Researcher: The target is a carboxypeptidase-like regulatory domain-containing protein from Aquimarina: MKYLLITIALCITSFLHAQNPGIIEGKLLDQSNNNEPITFANVAIKGTDITSITDFRGNYVFKDLEPGTYTLQYSFLGYHTKEIEIEVTGDKKEVDAYLEVSEAINFEAIQLAALAESNN

The starting design is a 93-residue minibinder: SPSLSELLGVKLAIKLIMSMLDFLEEVVDAIAESKDDSEEEKKEKFRPVRLDLKRFRKLLKRLSKQYDDPEIKKMVKKALKKIEKIKKKIDAN

Co-folded model of the target and the binder:
Amino acid sequence: MKYLLITIALCITSFLHAQNPGIIEGKLLDQSNNNEPITFANVAIKGTDITSITDFRGNYVFKDLEPGTYTLQYSFLGYHTKEIEIEVTGDKKEVDAYLEVSEAINFEAIQLAALAESNN
Amino acid sequence: SPSLSELLGVKLAIKLIMSMLDFLEEVVDAIAESKDDSEEEKKEKFRPVRLDLKRFRKLLKRLSKQYDDPEIKKMVKKALKKIEKIKKKIDAN
């Protein structure tokens, strides 16, 4: 009886601490055009199917992230894909990214755009 | 000269641009028909759409210049006409 109550208390305490999920948010900006926002661009967590699409102000957000290291892939057709690695420790991280126009078609950006369209 | 796989990749990219233009046209229609937005709020919402149209227009013109493929030129011409249609809708508001 006594040890069962202690075990239950430890589980409840651990469960309460796990209620601080990580958040990554930021802007996607056009380095080739005076850092204007890039809207409706794809932001993906590499190695997962988790994606976000930038809004009218170029903002994106990922919520409910477990602590860990994530690689974010930022893509827009006609631009070089950018990758940024970020460590999430149960807090909010603000990560802005800057894309440059690509003179050549990037097949990775095409594949990422196709995946984003199919998930919408 | 470009490979077959490169040409197919370019054609896929133009199809994706067309899909995004269809989405942007729906966004423009929704902004134009909004009863809750002031004239200034509509203008602010149109600005990022104009930027995307400009970016796609530049990319499409570059693809048409870079690739001497008749189907690519036809697809680019169609996409550029769609862009001008959407731009005219924005300008009418």
């Amino acid at each position: 009886m006594k040890y069962l109550l202690i075990t239950i208390a430890l589980c409840i305490t651990s469960f309460l601490h796990a209620q601080n999920p990580g958040i990554i948010e930021g802007k996607l900006l056009d380095q080739s055009n005076n850092n204007e926002p890039i809207t409706f661009a794809n932001v993906a967590i590499k190695g997962t199917d988790i994606t976000s699409i930038t809004d009218f102000r170029g903002n994106y957000v990922f919520k409910d992230l477990e602590p860990g290291t994530y690689t974010l892939q930022y893509s827009f057709l006609g631009y070089h894909t950018k990758e940024i690695e970020i460590e999430v420790t149960g807090d909010k991280k603000e990560v802005d990214a800057y894309l440059e126009v690509s003179e050549a078609i990037n097949f990775e950006a095409i594949q990422l755009a196709a995946l984003a369209e199919s998930n919408n | 000269s470009p490979s077959l796989s490169e040409l197919l990749g370019v054609k896929l990219a133009i199809k994706l641009i067309m899909s995004m233009l269809d989405f942007l046209e729906e966004v423009v229609d929704a902004i134009a028909e909004s009863k809750d937005d002031s004239e200034e709020e509509k203008k602010e919402k149109f600005r990022p759409v104009r930027l995307d149209l400009k970016r796609f227009r530049k990319l499409l013109k570059r693809l048409s210049k870079q690739y001497d493929d008749p189907e690519i030129k036809k697809m680019v011409k169609k996409a550029l006409k769609k862009i001008e249609k959407i731009k005219k809708k924005i300008d009418a508001n």

How does it sit?

Modeller: Two helices make the contacts. Helix 1 lays L12, A13 and L16 against the target's helix around I110 and A114, then reaches target F40 and F56. Helix 2 crosses the target's loops, with D52 hydrogen-bonding to target T39, R55 pairing with target D30, and L59 and L63 making hydrophobic contacts. All structures and outcomes here are computed, and no binder has been made or tested.

Researcher: Taking that as the baseline, is L59→V + L63→K better, worse or equivalent?

Modeller: A far worse binder, by prediction. In helix 2, L59 rests on target L77 and G78, and L63 on target I105. Shortening one and charging the other probably spoils that hydrophobic patch, though the variant has no reliable pose to inspect.

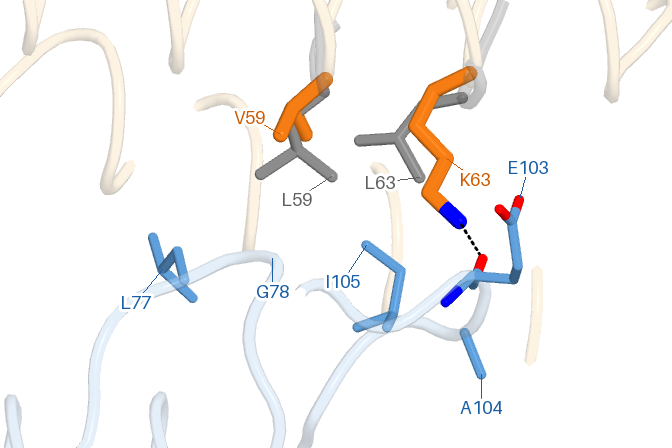
L59→V + L63→K near target L77, G78 and I105, with old side chains gray, new ones orange and target residues blue. The close-ups each come from a single predicted structure, whose polar contacts are dashed; the description keeps to bonds found in a majority of the models.

Researcher: What happens to binding with E44→D + D52→T?

Modeller: It probably improves greatly, making this the baseline. Both sit in helix 2, where position 44 makes no steady contact before or after. T52 keeps the hydrogen bond to target T39 and adds packing on target F40. A small, uncharged side chain plausibly suits this aromatic neighbourhood better than a carboxylate.

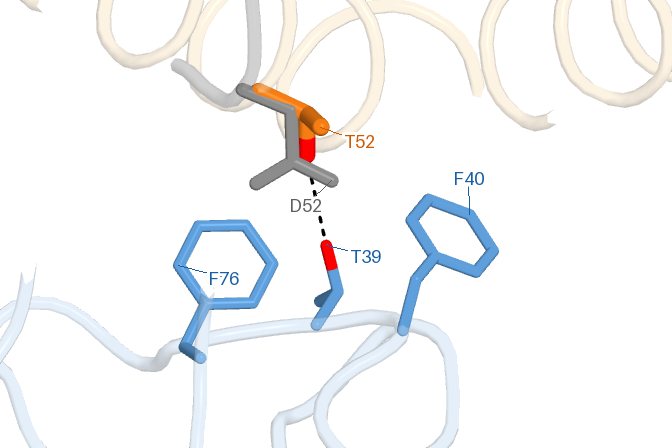
D52→T beside target T39, F40 and F76.

Researcher: Does L16→A + F23→L strengthen the hold?

Modeller: No, predicted binding gets much weaker. L16 lies against target A113, A114 and E117, whereas alanine only grazes target L77. Leucine at 23 loses the contact with target F40. Shrinking both side chains apparently leaves helix 1 poorly supported.

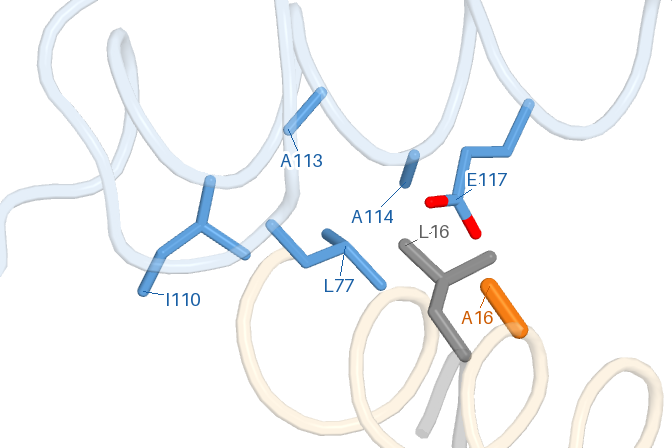
L16→A near target L77, A113, A114 and E117.

Researcher: Is A13→F + T52→R harmful or helpful?

Modeller: Very harmful in the prediction, with no trustworthy pose. Binder A13 sits against target I110, and T52 against target T39 and F40. Either larger replacement could crowd the interface.

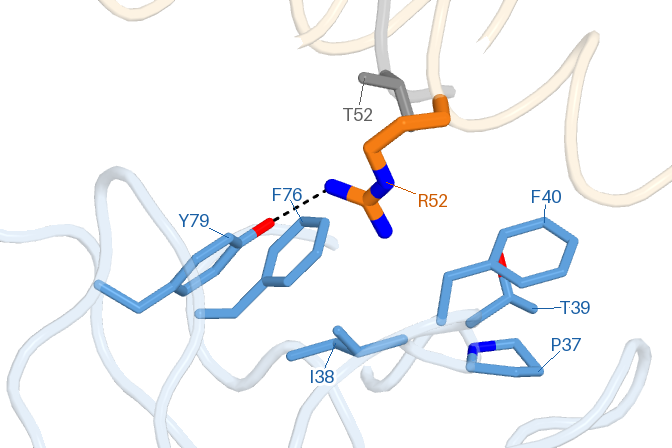
T52→R near target T39, F40 and F76.

Researcher: Does L16→I + R47→T leave the target bound more firmly?

Modeller: No, less firmly, as modelled. Isoleucine keeps target A113 and A114 but trades E117 for L77, while threonine at 47 gives up a salt bridge to target E36. Either change could be responsible.

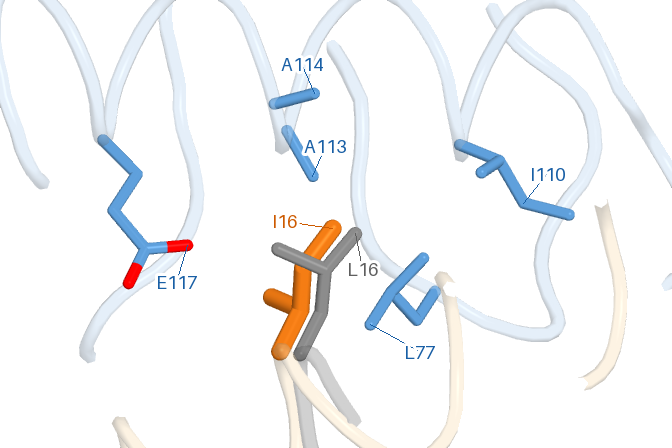
L16→I among target L77, A113, A114 and E117.

Researcher: How would you rate V10→A + L16→K + K45→Y?

Modeller: A worse predicted binder. A10 loses valine's contact with target I105, and K16 leaves the target's helix for L77, a hydrophobic partner ill suited to a charge. Y45 rests on target F56, as lysine does. Binder A13 and S19 also lose their contacts, suggesting that helix 1 loosens.

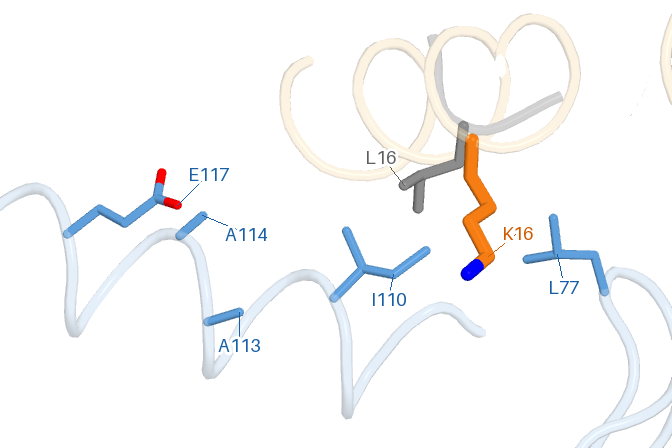
L16→K near target L77, A113 and A114.

Researcher: What does G9→A + I17→V + P48→G do to binding?

Modeller: It probably improves, and this becomes the baseline. Positions 9 and 17 only brush the target either way. P48 packs against target T39 and F56, while glycine offers T39 a backbone hydrogen bond. Binder V49 now reaches target F40 and F56, and D44 pairs with target R57, although R47 loses its salt bridge. Removing proline may let helix 2 settle closer, but that substitution isn't isolated.

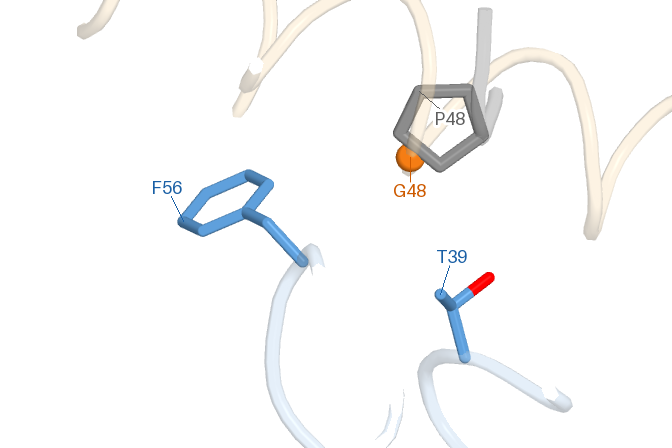
P48→G beside target T39 and F56.

Researcher: Does E26→D + T52→M tighten the binder's grip?

Modeller: No, it is expected to weaken. Position 26 has no steady contact either way. Baseline T52 hydrogen-bonds to both the side chain and backbone of target T39. Methionine packs on target F40 and F76 but forfeits those bonds, the likely cost.

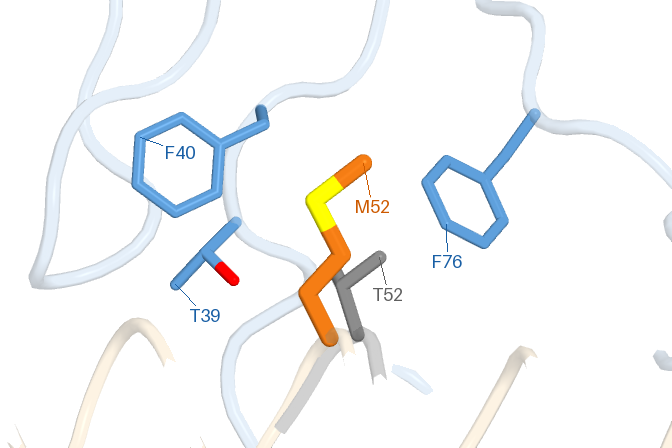
T52→M among target T39, F40 and F76.

Researcher: Would L16→N + L24→E + D44→E help or harm?

Modeller: The prediction is harm. Polar N16 loses leucine's packing on target I110 and A114, and E24 puts a charge against target F40. E44 preserves the salt bridge to target R57, so the lost leucines are the likelier cause.

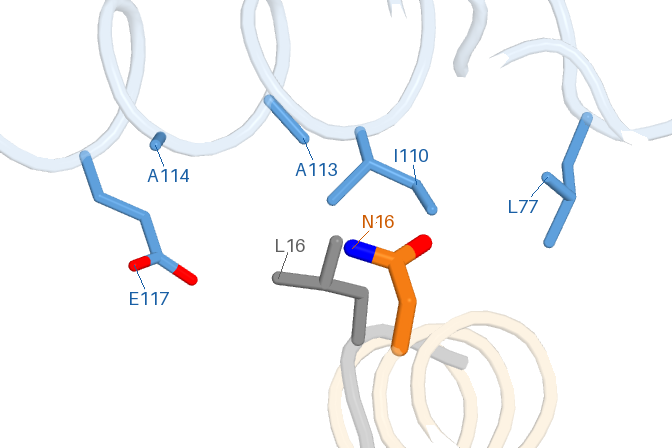
L16→N near target L77, I110, A113 and A114.

Researcher: Is the target held more firmly with L16→F + F23→Y?

Modeller: No, about as firmly, by prediction. F16 exchanges target I110 and A114 for L77 and A113, and Y23 stays on target F40. Retaining hydrophobic bulk and an aromatic ring seems sufficient.

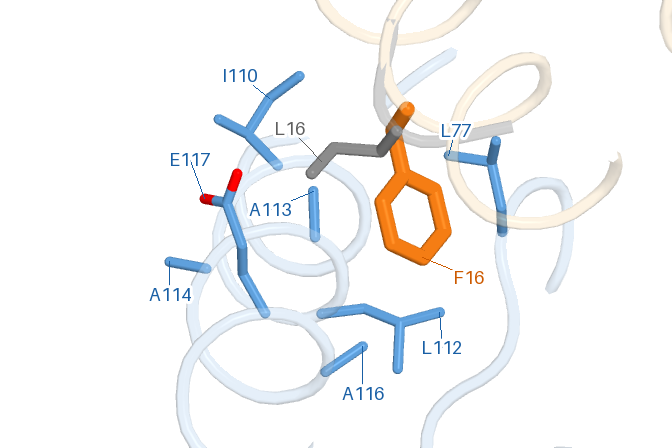
L16→F among target L77, I110, A113 and A114.

Researcher: Is K45→M + K58→T better, worse or equivalent?

Modeller: Predicted to be equivalent. Methionine lies on target F56 as lysine does, so that contact probably depends on the carbon chain. Threonine at 58 loses only a glancing touch with target N33.

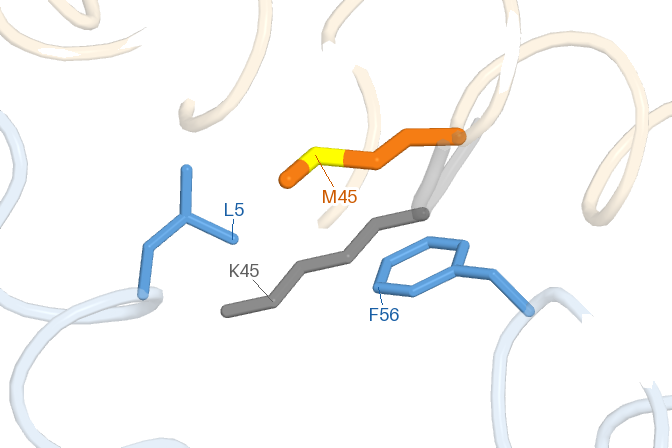
K45→M beside target F56.

Researcher: What happens with A13→F + R62→E?

Modeller: Binding probably deteriorates sharply. F13 keeps target I110 and adds L77 and G78, but binder F23 and T52 lose packing, perhaps displaced by its bulk. E62 loses arginine's hydrogen bond to the target S102 backbone and its contact with target E103, which could repel a glutamate.

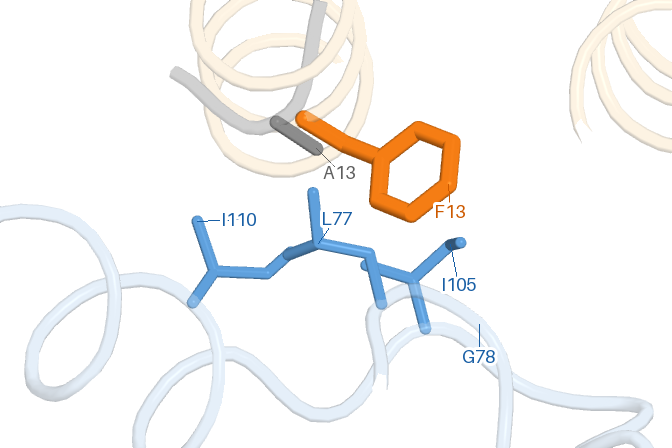
A13→F near target L77, G78 and I110.

Researcher: Does R55→K + D69→E strengthen binding?

Modeller: No, predicted binding stays roughly where it is. Lysine keeps the salt bridges to target D30 and E36, the hydrogen bond to P37's backbone, and packing on I38, F76 and Y79. The hydrogen bond to Y79 goes, apparently at little cost. Position 69 lies in a loop, without steady target contact.

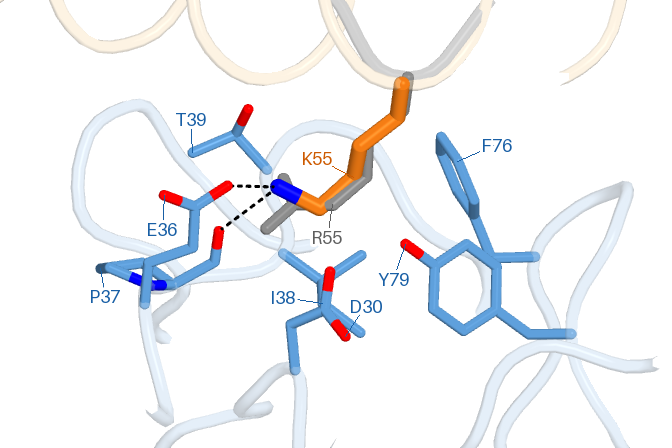
R55→K among target D30, E36, F76 and Y79.

Researcher: Is V10→I + S19→D + K54→R helpful or harmful?

Modeller: Neither, with a roughly neutral prediction. I10 packs more fully on target I105, and R54 preserves the salt bridge to target E36. D19 replaces a hydrogen bond to target E117 with a nearby like charge. Small gains and losses may cancel.

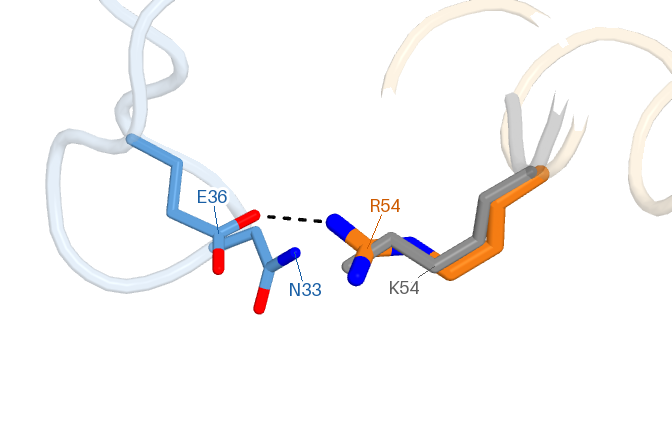
K54→R near target N33 and E36.

Researcher: Would I31→V + T52→S bind the target more firmly?

Modeller: No, just as firmly, as computed. V31 still packs on target F56. Serine only skims target T39, F40 and F76, without threonine's steady hydrogen bonds, so the contacts don't explain the level outcome. Small size may matter as much as those bonds.

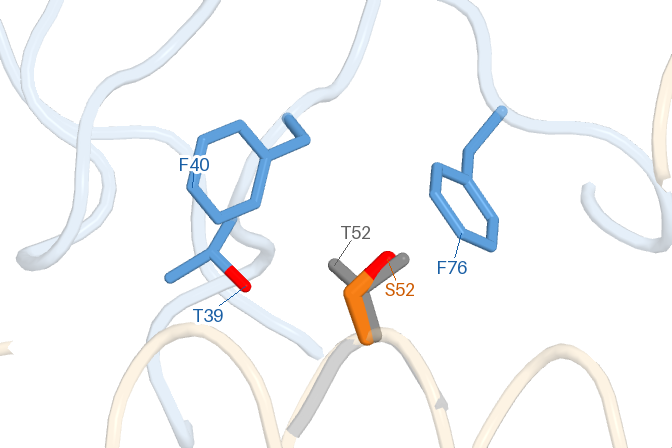
T52→S near target T39, F40 and F76.

Researcher: How do you evaluate I31→G + T52→I + K54→R?

Modeller: A far worse binder is predicted. G31 loses target F56, and glycine may destabilize helix 1. I52 packs on target F40 and F76 but has no hydroxyl for T39, and binder V49 loses its packing. R54 keeps its salt bridge to target E36, making it the least likely culprit.

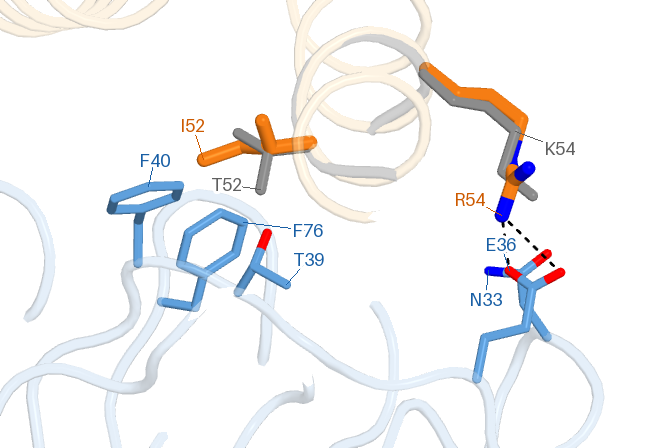
T52→I + K54→R near target E36, T39, F40 and F76.

Researcher: Which design is best overall?

Modeller: The one carrying G9→A + I17→V + E44→D + P48→G + D52→T. It has a confidently modelled interface and is predicted to bind far better than the start: SPSLSELLAVKLAIKLVMSMLDFLEEVVDAIAESKDDSEEEKKDKFRGVRLTLKRFRKLLKRLSKQYDDPEIKKMVKKALKKIEKIKKKIDAN

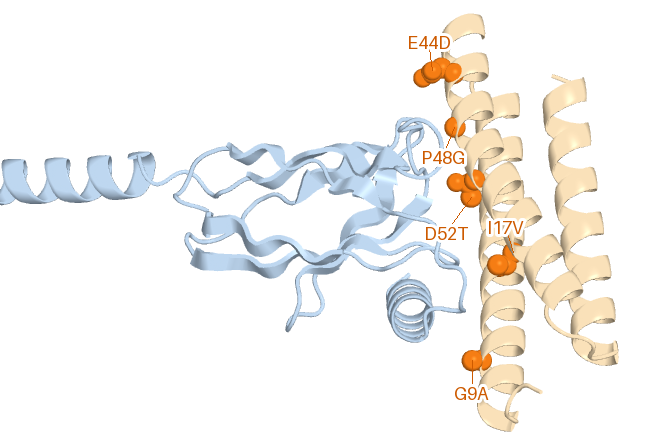
The final complex, with the target pale blue, the binder pale orange and side chains differing from the start as orange spheres.

Researcher: What does this target want from a binder?

Modeller: The predictions favor hydrophobic contacts around a polar centre, though substitutions come in groups, so individual roles are inferred. On helix 1, they favor alanine at 13 against target I110, leucine or phenylalanine at 16, an aromatic at 23 and leucine at 24 against target F40, and isoleucine or valine at 31 against target F56.

On helix 2, they favor glycine at 48 and threonine or serine at 52 beside target T39, with leucines at 59 and 63 over target L77 and I105. Charges complement the target's: acidic at 44 for R57, basic at 54 and 55 for E36 and D30, and arginine at 62 near E103.

The patterns to avoid are bulk at 13 or 52, small or polar residues at 16, glycine at 31, glutamate at 62, and charges replacing the leucines that face the target.